A lone phenylalanine, set in a loop near the C-terminus, marks the site considered here on a tail protein known from metagenomes. Beside it lie a group of strands and an N-terminal helix rich in isoleucine. The designed partner is a helical minibinder of 89 residues. All structures and binding outcomes described here come from computational prediction, not from measurement.

Target sequence, possibly one domain of the protein: MSIEDIENAIKALGTTDIVTCPLHPVGIPGIGAGAEDANDALGTVFTIDVPKRGVLVSATYFDLDDEGTQVNFYLFKSLPTAIADNAAWTCSDADVIKQVTRLAFFVFNDQTVSQTSEIKNIGKAYTAPEGKFYIQAQCAGTPTIATGSAPRLQLQIQSFDPNFKES

Starting binder: SLSDAEFAENFELLMMELWYAVQVARQQGGADDLRQQFRAQLADFGDLGDEFITYLQNLAVNPNTRDWREQVIRQKLQFFRRVERRRRQ

In the starting model, binder helix 1 runs past target F160 and the strands, while binder helix 4 lies against the target's N-terminal helix. Every substitution is made in the binder, and each mutant is built from the best design so far.

## E12->W

In the E12->W mutant, the bond with the target is predicted to be about as strong as in the starting design. In helix 1, the glutamate touches target A9 and forms a salt bridge with target R53. Tryptophan gives up the charge pair but lies against both residues and reaches target F160, while binder K76 loses target I10. The gains and losses may cancel, and the substitution is not kept.

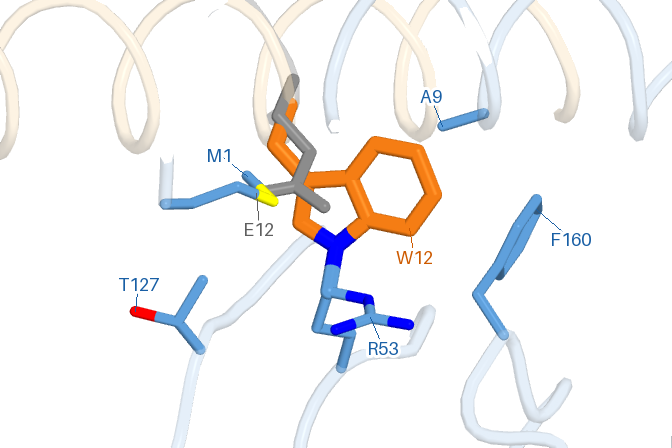
E12->W near target A9, R53 and F160, with the old side chain gray, the new one orange and target residues blue. In every panel, a dashed line is a polar contact in that particular model; the text follows the consensus of the predictions, so the two can differ.

## Y20->L

For the binder carrying Y20->L, the modelled association is disfavored relative to the starting design. This helix 1 tyrosine covers target V55, V57 and G123 and hydrogen bonds to target N121. Leucine retains only V55, suggesting that a shorter aliphatic side chain cannot span this stretch of strand. Tyrosine stays.

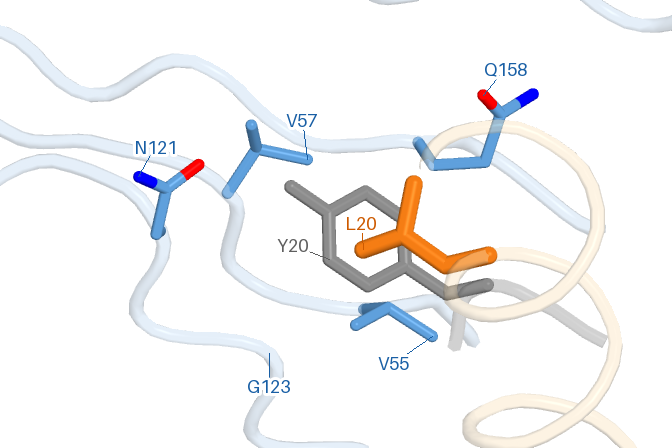
Y20->L with target V55, V57, N121, G123 and Q158.

## Q23->H

The binder carrying Q23->H roughly matches the starting design in predicted binding. The glutamine, farther along helix 1, only grazes target Q158, and histidine makes no lasting contact. Little appears to be at stake in the exchange, which is not adopted.

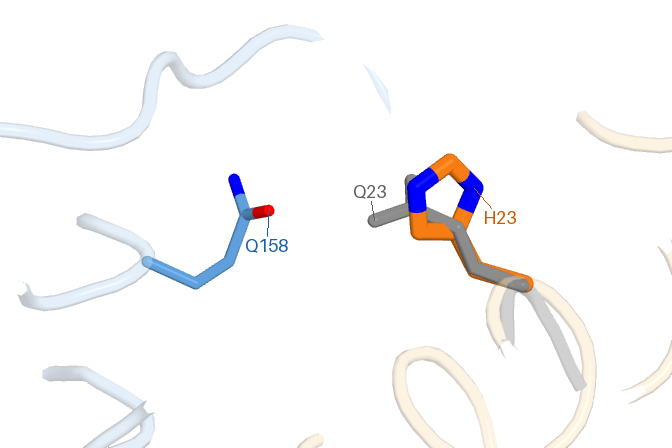
Q23->H beside target Q158.

## F45->D and F80->Y

The complex with the binder bearing F45->D and F80->Y is predicted to be looser than the starting one. Position 45, in helix 2, is off the interface with either residue. In helix 4, F80 rests on target I6 and I10, whereas tyrosine engages neither.

The binder shifts: its W19 meets target I10 and its R26 pairs with target E7, but its A8 leaves target M1 and its K76 and L77 leave I10. The hydroxyl may suit the nonpolar patch poorly, or the aspartate may disturb the binder's fold. Neither is kept.

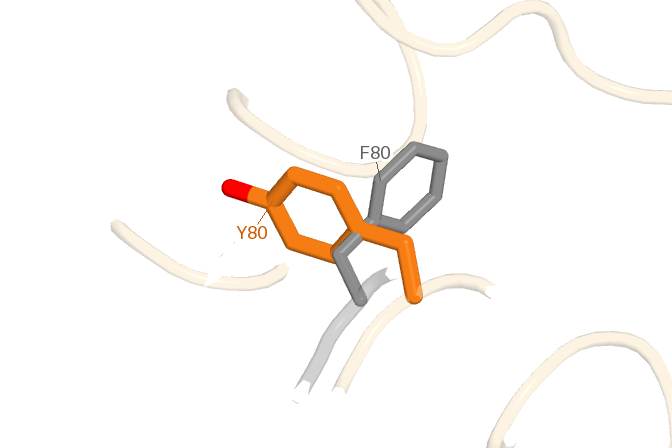
F80->Y, with the old binder laid onto the new pose and no target residue close enough to draw.

## M16->K

One would expect the M16->K mutant to bind far more weakly than the starting design. The methionine, in helix 1, sits among target L13, R53, G54, A125 and F160. With lysine, no reliable binding geometry emerges. A positive charge is probably costly in this largely nonpolar pocket, especially beside an arginine, and methionine is retained.

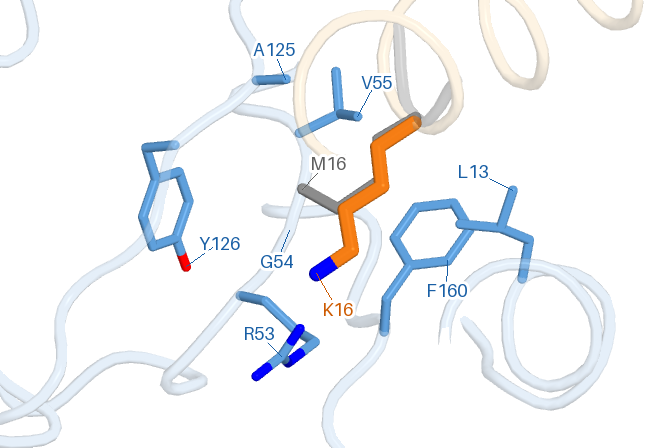
M16->K laid onto the earlier design's pose, among target L13, R53, G54, A125 and F160.

## E9->Q and M16->T

Together, E9->Q and M16->T push predicted binding sharply downward. Binder E9, in helix 1, hydrogen bonds to target T127, and binder M16 fills the pocket beside target F160; the mutant cannot be placed with confidence. Threonine is plausibly too short and polar for that pocket, although the glutamine may share the blame. Both are discarded.

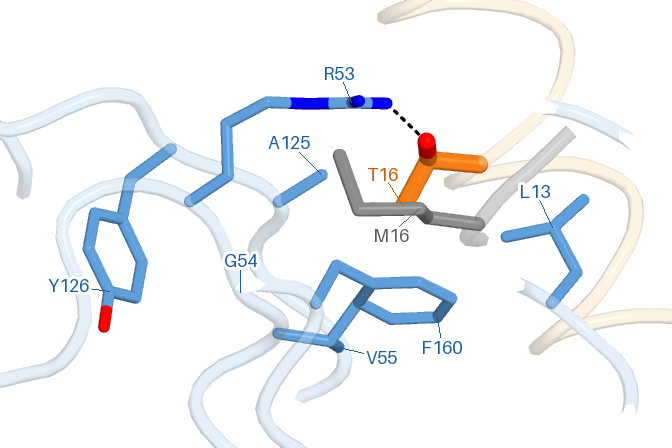
M16->T with target L13, R53, G54, A125 and F160.

## E17->L and F80->Y

In the mutant with E17->L and F80->Y, the computed bond with the target is much weaker than in the starting design. In helix 1, E17 touches target A125 and hydrogen bonds to its backbone, which a leucine side chain cannot do. Tyrosine again replaces the phenylalanine over target I6 and I10. No dependable pose results, and either change could be responsible, so the starting design stands.

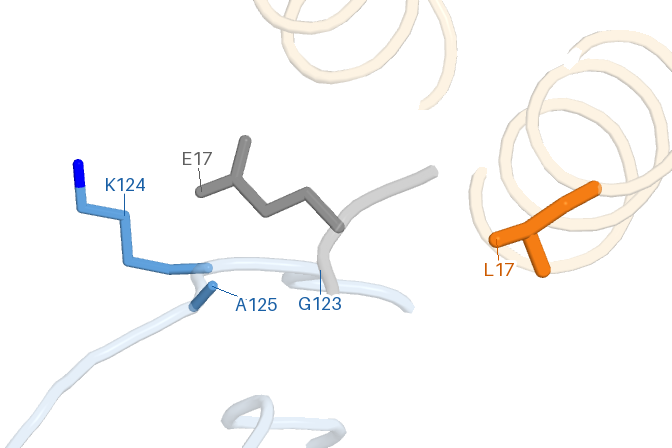
E17->L laid onto the earlier design's pose, near target G123, K124 and A125.

## Q57->N

For the binder carrying Q57->N, the predicted association is strongly favored over that of the starting design. Position 57 lies in helix 3, and neither amide maintains contact with the target. Elsewhere, binder W19 gains target L13, but the contacts do not account for so large an effect. This mutant becomes the best design so far.

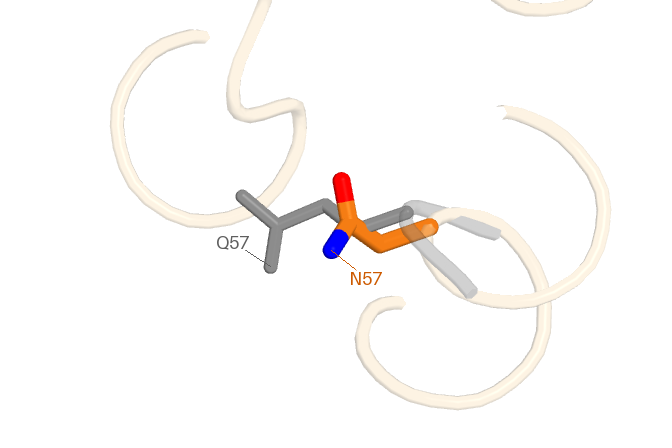
Q57->N, with no target residue near enough to be drawn.

## F80->L and E84->L

The binder carrying F80->L and E84->L outperforms the best design so far in modelled binding. Both positions are in helix 4. At this stage F80 touches target I3, I6, E7 and I10, and leucine keeps all but I3. Position 84 meets target I3 both before and after, now with a hydrocarbon in place of a carboxylate. That seems a better match for isoleucine, though the two contributions cannot be separated. Both leucines are carried forward.

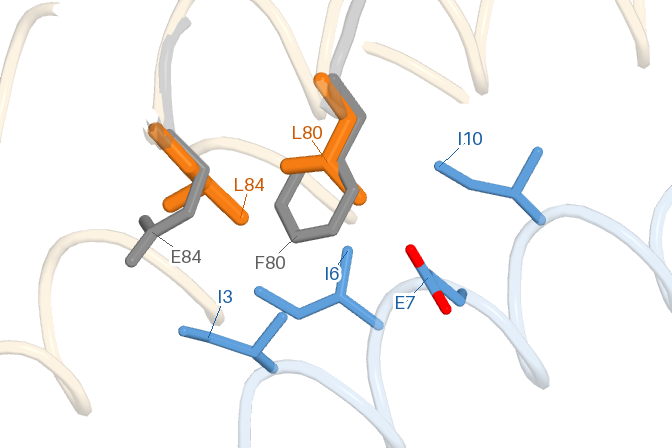
F80->L and E84->L against target I3, I6, E7 and I10.

## E12->L and Y20->K

The complex with the binder bearing E12->L and Y20->K is predicted to be far looser than with the best design so far. Leucine cannot form the salt bridge to target R53, and lysine replaces the ring over target V55, V57 and G123 with a charged chain. No trustworthy arrangement is found. The earlier single mutants make position 20 the likelier cause, since losing the salt bridge was tolerated and losing the tyrosine was not. The pair is dropped.

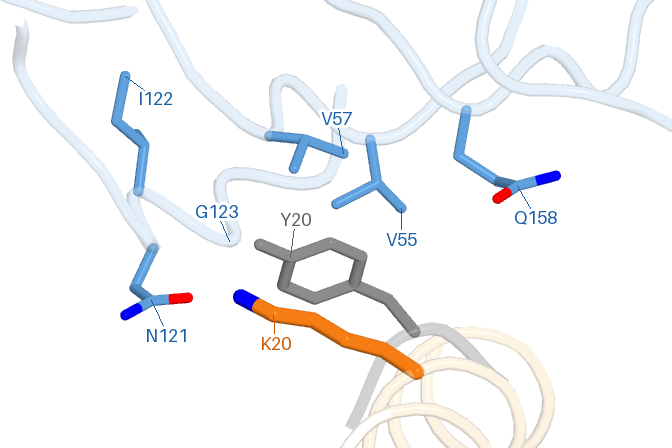
Y20->K near target V55, V57, N121 and G123.

## A8->V and F11->G

One would expect the mutant with A8->V and F11->G to bind much more weakly than the best design so far. In helix 1, A8 touches target M1 and I6, while valine only brushes M1. F11 covers target I6 and I10, and glycine reaches neither. Binder M15 also loses target I10, and binder L80 loses target I6 and E7. Removing the ring probably hollows out this nonpolar cluster, and both new residues are less favorable to a helix. Neither is retained.

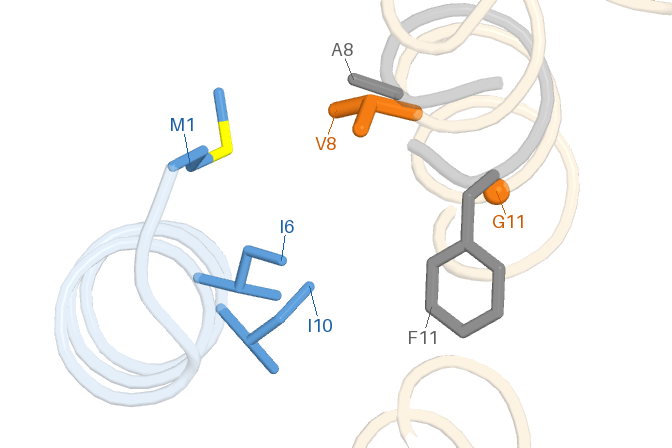
A8->V and F11->G with target M1, I6 and I10.

## E9->A and M16->N

In combination, E9->A and M16->N drive computed binding steeply down. In the best design so far, binder E9 forms a salt bridge with target K77, and binder M16 lies among target R53, G54, A125 and F160. The mutant has no well-defined placement and is set aside. Alanine removes a charge pair, but the result also fits the pattern at position 16, where lysine, threonine and asparagine all put a polar group in place of a nonpolar chain.

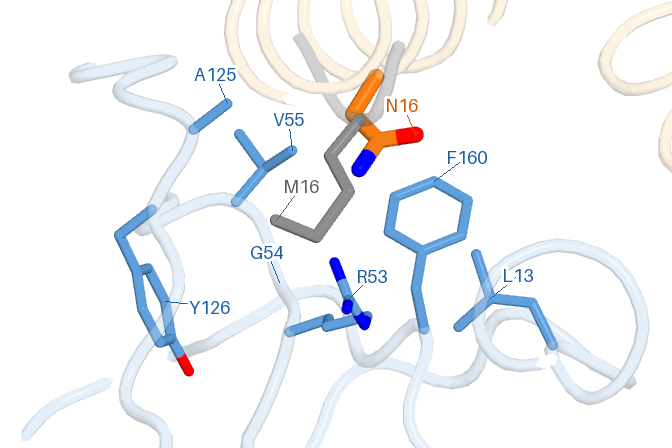
M16->N among target R53, G54, A125 and F160.

## T65->I and K76->Q

In the mutant with T65->I and K76->Q, the bond with the target is predicted to be stronger than in the best design so far. Loop position 65 stays clear of the target, and position 76, in helix 4, touches target I10 with either side chain. Binder D4, E12 and W19 gain target I3, A9 and T16, respectively, while binder Y20 loses its hydrogen bond to target N121. A neutral amide may sit more easily than a charge beside isoleucine, but neither substitution is tested alone. Both are carried forward.

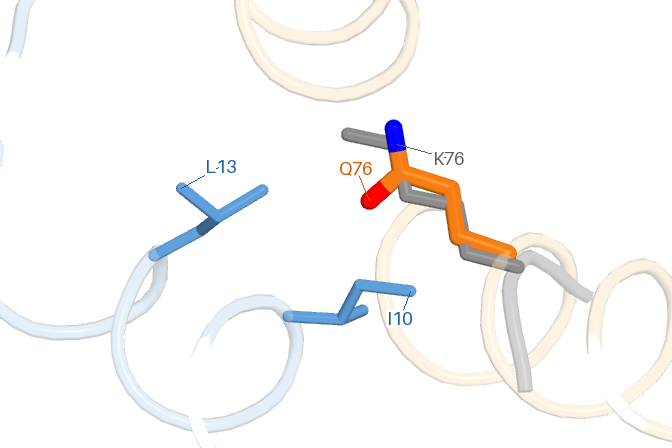
K76->Q beside target I10 and L13.

## A8->L

For the binder carrying A8->L, the modelled association is on par with the best design so far. Leucine keeps target M1 but loses target I6. Binder E12 picks up I6, while binder D4 loses target I3 and binder F7 loses both isoleucines. The added bulk seems to rearrange this end of helix 1 without benefit, so alanine stays.

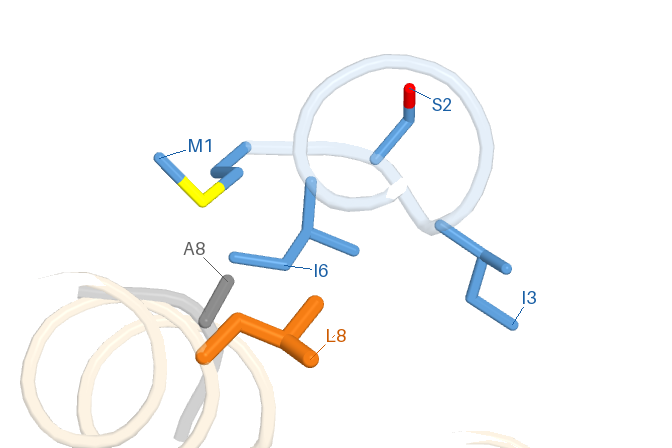
A8->L near target M1, S2, I3 and I6.

## F11->L and Q76->M

The binder carrying F11->L and Q76->M is about level with the best design so far in predicted binding. Leucine holds target I6 but not I10, whereas methionine keeps target I10 and adds L13. Binder F7 loses target I3 and I6, and binder A8 loses I6. Extra nonpolar contact from helix 4 may offset the losses in helix 1. The pair is not adopted.

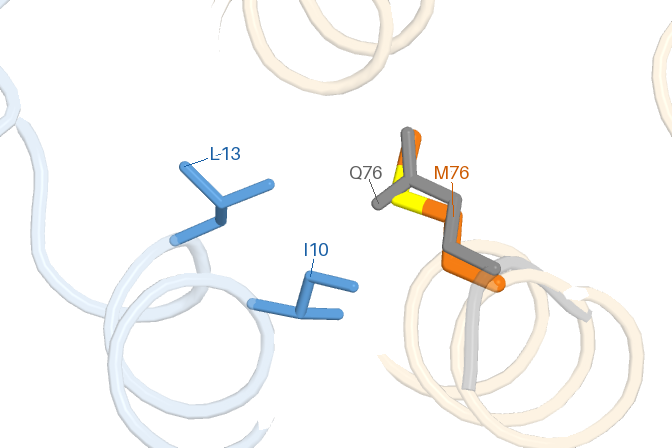
Q76->M with target I10 and L13.

## Q23->N and L77->D

The complex with the binder bearing Q23->N and L77->D is expected to be much looser than with the best design so far. Binder Q23 now hydrogen bonds to target Q158, which the shorter asparagine scarcely reaches. In helix 4, L77 lies against target E7, I10 and K11, and aspartate only skims the last two. The salt bridge from binder R81 to target E7 disappears, as do the contacts of binder E12 with target A9 and binder W19 with target T16. A carboxylate next to an isoleucine and a glutamate is the more plausible, though unproven, cause. Both are rejected.

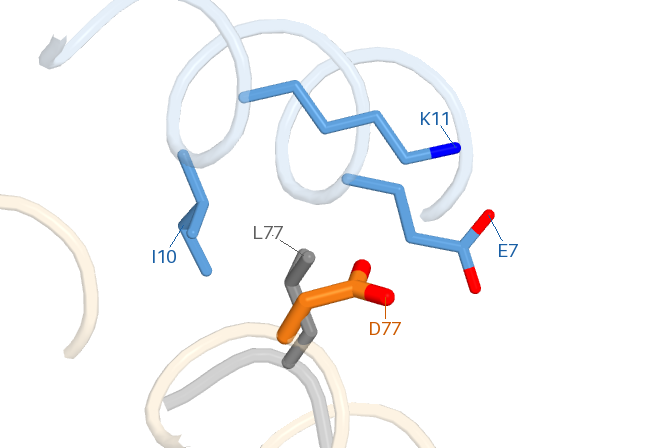
L77->D near target E7, I10 and K11.

## Q28->H

One would expect the Q28->H mutant to bind about as tightly as the best design so far. This helix 1 glutamine makes only fleeting contact with target N121, and histidine has no persistent partner. Binder R81 comes close to the like-charged target K11 at no evident cost. The position appears peripheral, and glutamine remains.

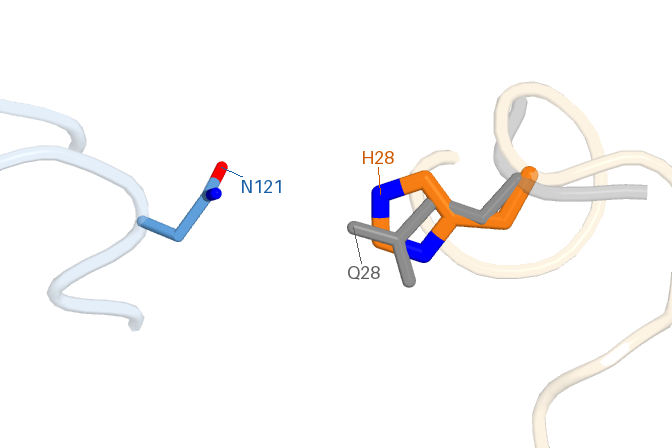
Q28->H beside target N121.

## E9->Q and L80->M

Taken together, E9->Q and L80->M leave predicted binding essentially unmoved. Glutamine gives up the salt bridge to target K77 and stays only loosely near target M1, K77 and T127. Methionine preserves the leucine's contacts with target I6, E7 and I10. The charge at position 9 thus looks dispensable here, which points further toward position 16 in the earlier paired mutants. Neither substitution is kept.

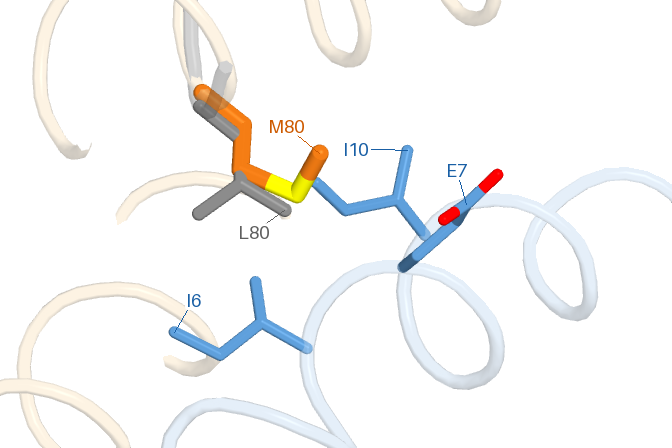
L80->M against target I6, E7 and I10.

## What the target favors

The best design overall carries Q57->N, T65->I, K76->Q, F80->L and E84->L. Its interface is modelled with confidence, and its predicted binding is far better than that of the starting design.

Final binder: SLSDAEFAENFELLMMELWYAVQVARQQGGADDLRQQFRAQLADFGDLGDEFITYLNNLAVNPNIRDWREQVIRQQLQFLRRVLRRRRQ

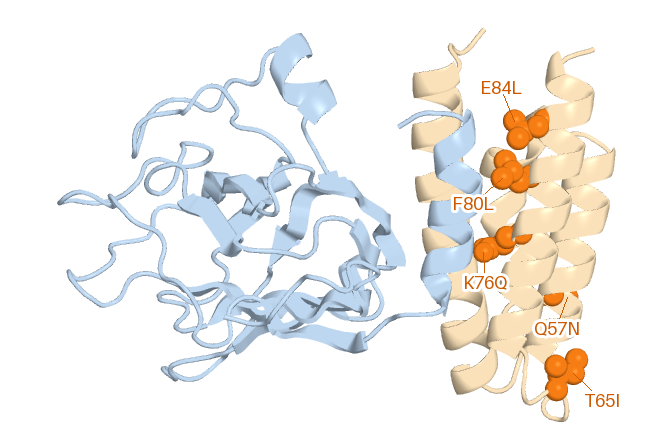
The final complex, with the target pale blue, the binder pale orange and the side chains that differ from the start as orange spheres.

On the strands, the predictions favor a long nonpolar side chain, here methionine, at binder position 16, between target A125, R53 and F160. They also favor tyrosine at binder position 20 across target V55, V57 and G123, where the ring seems to matter more than the hydrogen bond to N121. Binder E17, bonded to the backbone of target A125, is prudent to keep, although it is never changed alone. Binder L13 and W19 flank these contacts but are untested.

On the target's N-terminal helix, the predictions favor nonpolar cover for I3, I6 and I10: phenylalanine or leucine at binder position 11, leucine at 77 and 84, and leucine or methionine at 80. Neutral glutamine or methionine suits binder position 76, and binder R81 pairs with target E7. These preferences rest on paired substitutions and are correspondingly less certain.

The salt bridges from binder positions 9 and 12 appear replaceable, histidine is tolerated at 23 and 28, and the large predicted gain from asparagine at 57 remains unexplained. The predictions argue against polar or charged residues at binder position 16 and against leucine or lysine at 20. More tentatively, they disfavor glycine at 11, aspartate at 77 and tyrosine at 80.